A surface made largely of methionine, isoleucine and proline gives a binder few polar groups to recognize. Its side chains must fit against flexible, greasy partners, while hydrogen bonds have to come from the backbone or from a few small polar residues. The site studied here, on a sterol-binding protein from the Bacteroidota/Chlorobiota group, posed this problem for a nanobody. All structures were computed, and the effect of each mutation was deduced from how a model rated the interface, without any measurement.

Target sequence: MAIETLHDLFEAYQKNFVPERAEGIDATFQLHLSGEGGGDFVLRVRDGHLTIEEGVAENPTTTLRASARDWIDLSLGRANPMTLMMTGRLKVSGSIPMATKFQSMFRTG

Starting nanobody: EVQLVESGGGLVQAGESLRLSCAASGSISNYYLLGWYRQPPGKQREGVAAINRDGNTVYAESVKGRFAISKANAKNTVYLQMNSLRPEDTAVYYCKVFIDYPPYWGQGTQVTVSS

Residues are numbered sequentially along each chain, not by an antibody scheme. The site comprised two helical patches of the target, one carrying M82, M85 and M86, the other I96, P97 and T100, with loop residues G94 and S95 leading into the second. At the start, binder L33 (CDR1), N52 and V58 (CDR2) lay against the methionines, and framework Y37 hydrogen-bonded to the backbone of target M86. Binder Y32 (CDR1) covered target I96 and T100. Each step was compared with the template, meaning the best design up to that point.

## Step 1: I51→T

Binder I51, in CDR2, only grazed target M82. Its replacement by threonine was predicted to be neutral. T51 kept the same marginal contact, and a hydrogen bond appeared between binder Y32 and target T100 without improving the result. Position 51 probably contributed too little surface for a smaller, more polar side chain to matter.

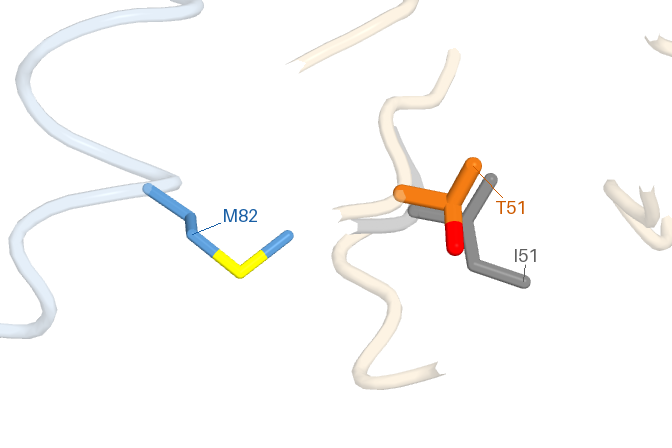
I51→T beside target M82, with the old side chain in gray, the new one in orange and the target in blue. Throughout, dashed lines are the polar contacts of just the one model drawn; the text counts only contacts that most of the models share.

## Step 2: A50→G

This mutation removed the methyl group of CDR2 residue A50, which lightly touched target M82 and M86. Predicted affinity was essentially unchanged. G50 remained near both methionines, and binder L33 now packed against M86, perhaps making up for the lost methyl. Alanine was retained.

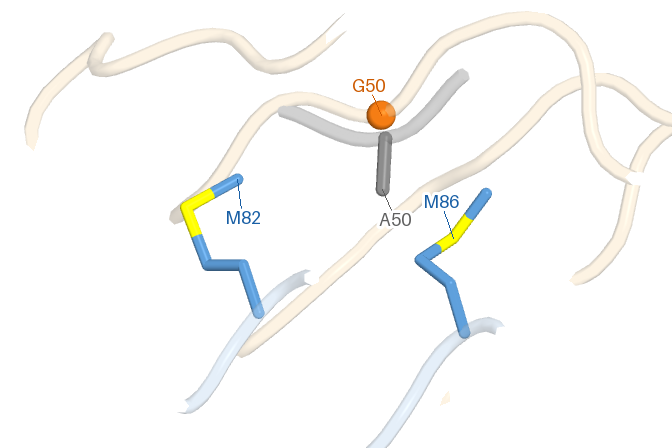
A50→G with target M82 and M86.

## Step 3: L33→E/A50→W/N56→M

Binder L33 had rested on target M82 and M85, while A50 and N56 in CDR2 sat at the margin of the methionine patch. The triple mutant was strongly disfavored by the calculation. It could not be placed reliably on the target, so its contacts were unknown. A carboxylate against methionines would be costly to desolvate, and tryptophan might not fit the space of an alanine, but the three effects could not be separated.

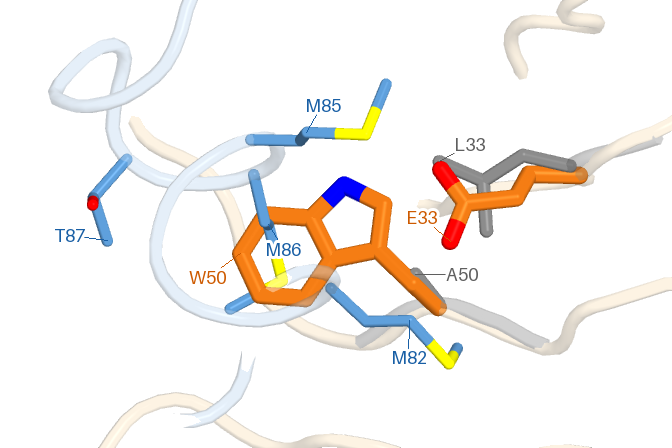
L33→E and A50→W, laid onto the template's pose, with target M82, M85, M86 and T87.

## Step 4: A50→P/I51→F/Y59→P

All three mutations fell in CDR2, where A50 skimmed target M82 and M86, I51 skimmed M82, and Y59 skimmed M86. The variant was predicted to bind far worse, and no dependable binding mode emerged. Since the original contacts were so light, structural damage seemed the likelier cause. Proline lacks an amide hydrogen and restricts the backbone, so either proline could have distorted the strands supporting CDR2.

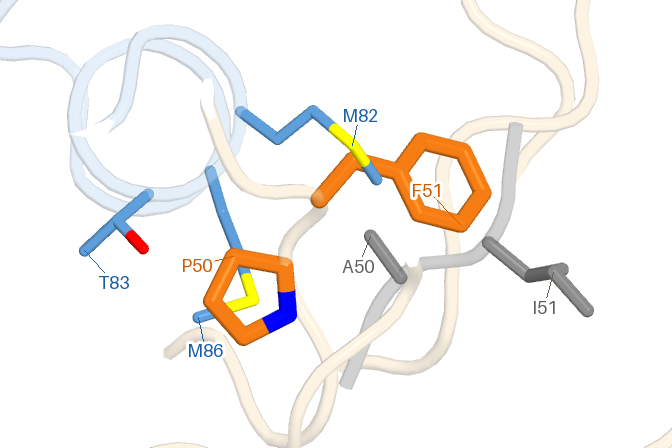
I51→F and A50→P, superposed on the template's pose, with target M82, T83 and M86.

## Step 5: Y32→Q/I51→M/D100→E

Binder Y32 had covered target I96 and T100. I51 was peripheral to target M82, and D100 in CDR3 ran loosely along target residues G94 to P97. Predicted affinity fell, and the model was unsure where the nanobody sat. Replacing an aromatic ring with a polar amide beside I96 was a plausible cause, although none of the mutations was isolated here.

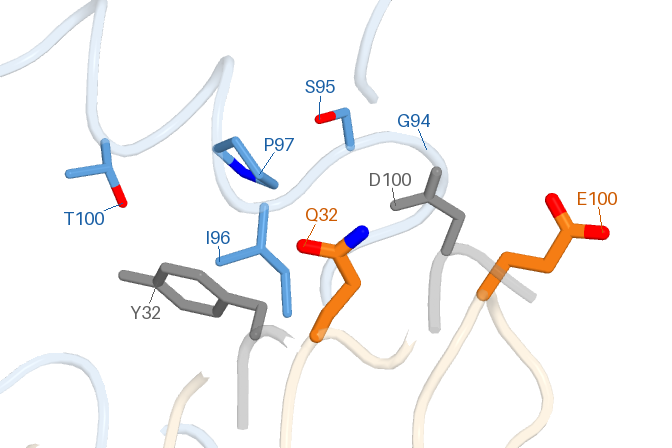
Y32→Q and D100→E with target G94, S95, I96, P97 and T100.

## Step 6: L33→R/T57→V/F98→Y

Here L33, which lay on target M82 and M85, was changed along with two residues in faint contact, T57 (CDR2) near target M82 and F98 (CDR3) near target I96. The combination was predicted to be highly deleterious and gave no trustworthy pose. As in step 3, a charge had been placed at position 33. Losses with both signs of charge suggested a need for a nonpolar residue there, though other mutations were present each time.

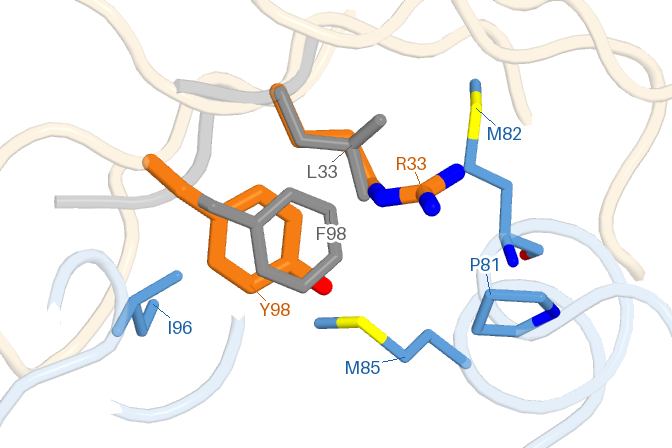
L33→R and F98→Y, overlaid on the template's pose, with target P81, M82, M85 and I96.

## Step 7: L33→I

Binder L33, the partner of target M82 and M85, was exchanged for its isomer. The calculation showed no real preference, and leucine stayed. I33 packed on M85 but no longer on M82, while binder Y32 gained contact with target P97. The position apparently tolerated a different shape when size and hydrophobicity were preserved.

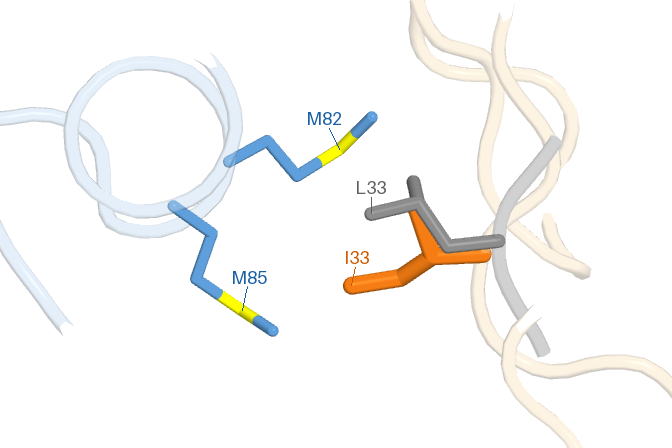
L33→I with target M82 and M85.

## Step 8: Y59→F

Y59 in CDR2 had only a glancing contact with target M86. Removing its hydroxyl was expected neither to help nor to hurt. F59 met M86 just as lightly, which suggested that the hydroxyl played no part in the interface.

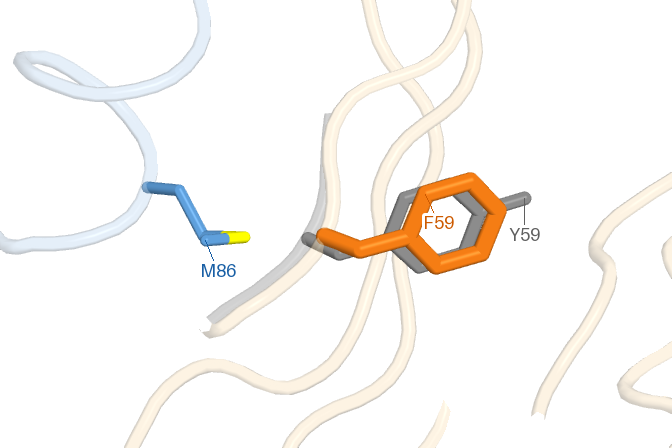
Y59→F with target M86.

## Step 9: Y32→I/F98→A/D100→N

These binder residues all faced the second patch, with Y32 on target I96 and T100, F98 just reaching I96, and D100 alongside G94 to P97. The variant was predicted to bind worse, and its position on the target was uncertain. Two aromatic rings and a charge had gone at once. The combined loss of surface around I96 may have been responsible, but no single mutation could be blamed.

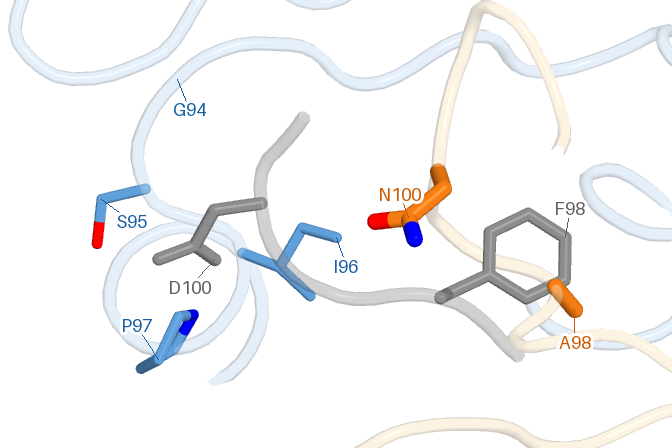
D100→N and F98→A, laid onto the template's pose, with target G94, S95, I96 and P97.

## Step 10: D100→E

Binder D100, loosely adjacent to target G94 through P97, was lengthened by one methylene. On its own this was predicted to be neutral, and the starting design remained the template. E100 brushed target G94 and I96, and binder Y32 picked up target P97. The loss in step 5 therefore more likely involved Y32→Q or I51→M.

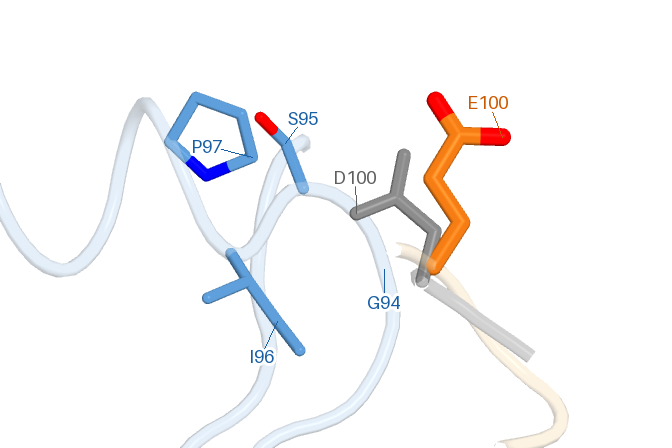
D100→E with target G94, S95, I96 and P97.

## Step 11: N56→D/F98→W/P103→T

Binder N56 had been in slight contact with target M82, and F98 with target I96, whereas P103 in CDR3 had no consistent partner. The triple mutant was predicted to bind better and became the template. W98 packed against both target M85 and I96, while D56 remained marginal and T103 stayed clear of the target. The larger indole ring bridged the two patches, which made it the most plausible source of the gain, although it was never tested alone.

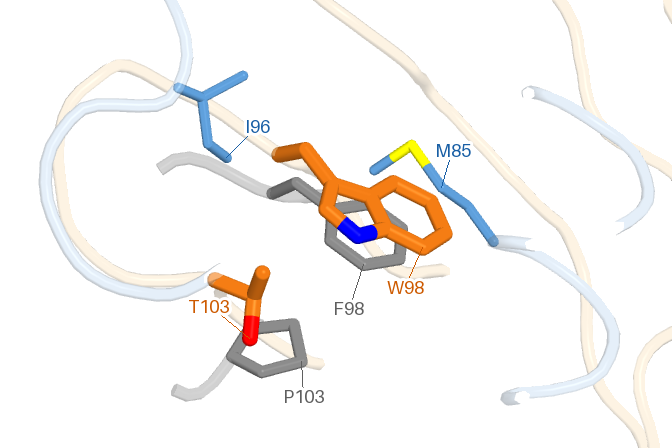
F98→W and P103→T with target M85 and I96.

## Step 12: Y32→F/I99→L/D100→E

In the new template, binder Y32 lay on target I96, I99 (CDR3) barely reached that residue, and D100 rested against target P97. These three conservative mutations left predicted affinity about where it was, and none was kept. F32 contacted both I96 and P97, L99 stayed peripheral, and E100 only brushed target G94 and I96. Small gains and losses may have cancelled, and the hydroxyl of Y32 appeared dispensable.

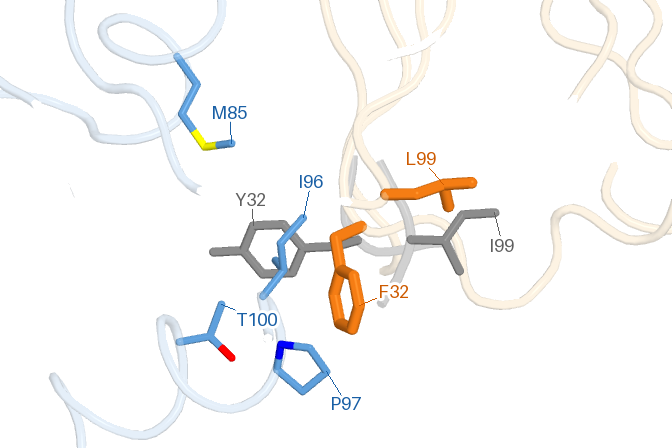
Y32→F and I99→L with target M85, I96, P97 and T100.

## Step 13: P102→A

P102 in CDR3 made no stable contact with the target. Alanine here was favored by the calculation and was carried forward. A102 came only faintly into contact with target I96, too little to explain the gain. Removing the proline ring may have let CDR3 settle more closely against the target.

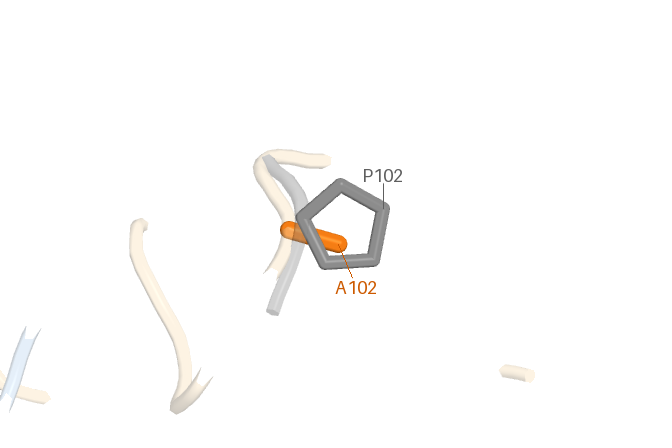
P102→A, with no target residue close enough to be drawn.

## Step 14: A50→P

By now binder A50 was packed against target M86. With proline in its place, predicted affinity fell sharply, and the nanobody no longer had a well-defined pose. This mutation alone could thus have accounted for step 4. Together with the tolerance of glycine and the loss in the variant containing tryptophan, it suggested a tight space that required a small residue and an undistorted backbone.

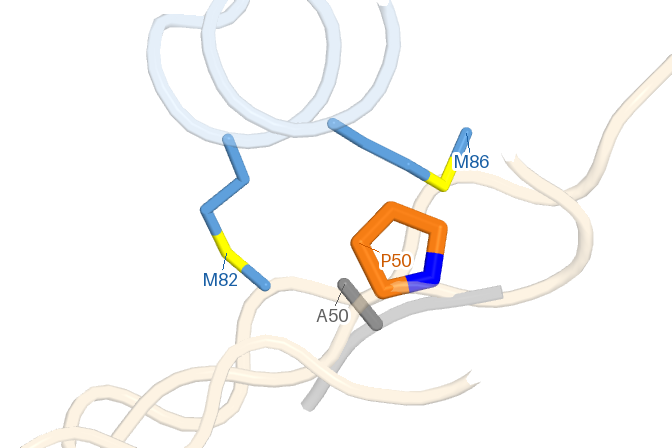
A50→P, superposed on the template's pose, with target M82 and M86.

## Step 15: Y32→V

Binder Y32 spanned target I96, P97 and T100 in this template. The much smaller valine was predicted to be beneficial, and it entered the template. V32 packed on the same residues, so the contacts did not explain the improvement. A compact side chain may have fitted more easily near the remodelled CDR3. The similar isoleucine had been part of a loss in step 9, but in an earlier template and together with F98→A/D100→N.

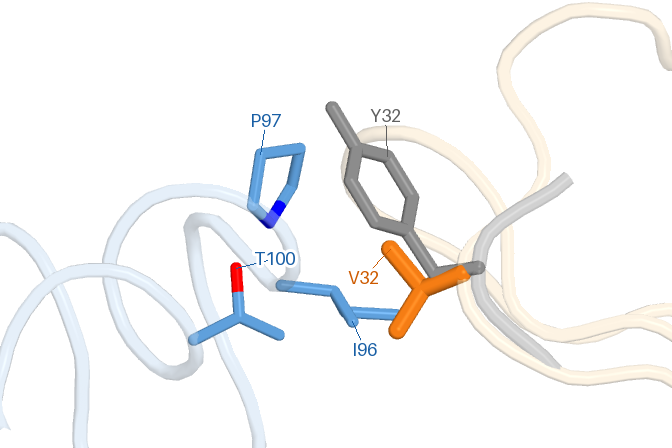
Y32→V with target I96, P97 and T100.

## Step 16: Y101→L

Y101 in CDR3 lay against target loop residues G94 and S95. Leucine was expected to hurt binding, and tyrosine was kept. L101 still reached both residues, so the difference probably lay in the quality of the fit. Glycine and serine leave the backbone exposed, and a flat ring may cover it better than a branched aliphatic group.

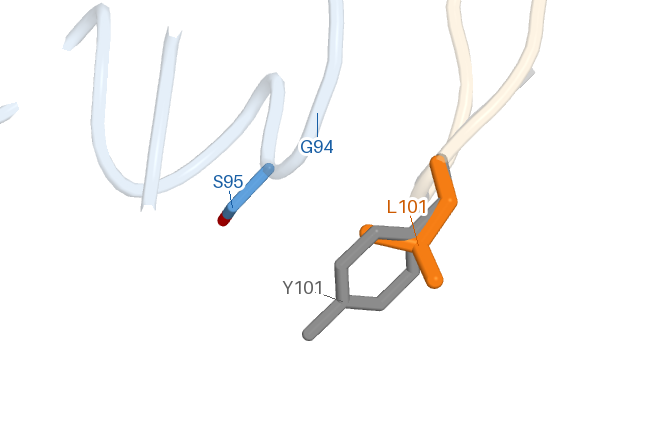
Y101→L with target G94 and S95.

## Step 17: D100→L

The backbone of binder D100 was hydrogen-bonded to the backbone of target I96. The leucine variant was predicted to bind far worse. The hydrogen bond survived, as it needed no particular side chain, but binder A50 lost its packing on target M86, hinting at a shift across the interface. Since glutamate had been tolerated, an acidic side chain may have suited a solvent-exposed position or helped to shape CDR3.

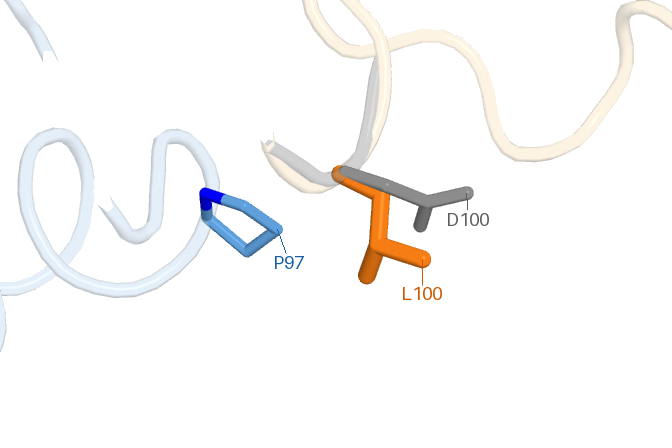
D100→L with target P97.

## Step 18: T57→V

Binder T57 sat at the fringe of target M82. Exchanging its hydroxyl for a methyl made no appreciable difference to predicted affinity, and the template was unchanged. V57 was equally peripheral, so the added hydrophobicity probably had little to act on. This also made T57→V an unlikely cause of the loss in step 6.

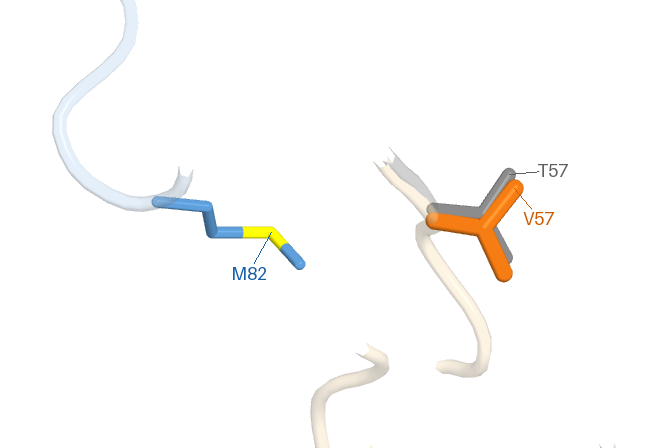
T57→V with target M82.

## The final design and the preferences of the site

The best design was the template from step 15, carrying Y32→V/N56→D/F98→W/P102→A/P103→T. It was predicted to bind far better than the starting nanobody, and its interface was modelled with confidence.

Final nanobody: EVQLVESGGGLVQAGESLRLSCAASGSISNYVLLGWYRQPPGKQREGVAAINRDGDTVYAESVKGRFAISKANAKNTVYLQMNSLRPEDTAVYYCKVWIDYATYWGQGTQVTVSS

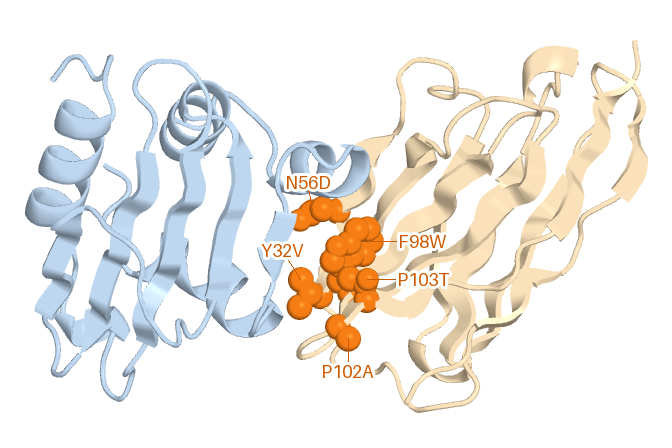
The final complex, with the target in pale blue, the binder in pale orange and the side chains that differ from the start as orange spheres.

On the methionine patch, the predictions favored leucine or isoleucine at binder position 33 and a small residue, alanine or glycine, at 50. Binder N52, D56 and V58 completed the packing on target M82, while V58 and Y37 lay on M86, with Y37 also hydrogen-bonded to its backbone. Y37, N52 and V58 were never varied, so their requirements remained untested.

Around target I96, the predictions favored a compact valine at binder position 32 and, with less certainty, a tryptophan at 98 reaching across to target M85. They also favored an acidic residue at 100, whose backbone paired with target I96, tyrosine at 101 over target G94 and S95, and alanine over proline at 102. Mild changes at peripheral positions 51, 57 and 59 gained nothing. The calculation argued against proline at 50 and leucine at 100 or 101, and, from combined mutations only, against a charge at 33 or a bulky residue at 50. Even on this greasy site, it favored nonpolar side chains that fitted particular places over a general increase in hydrophobicity.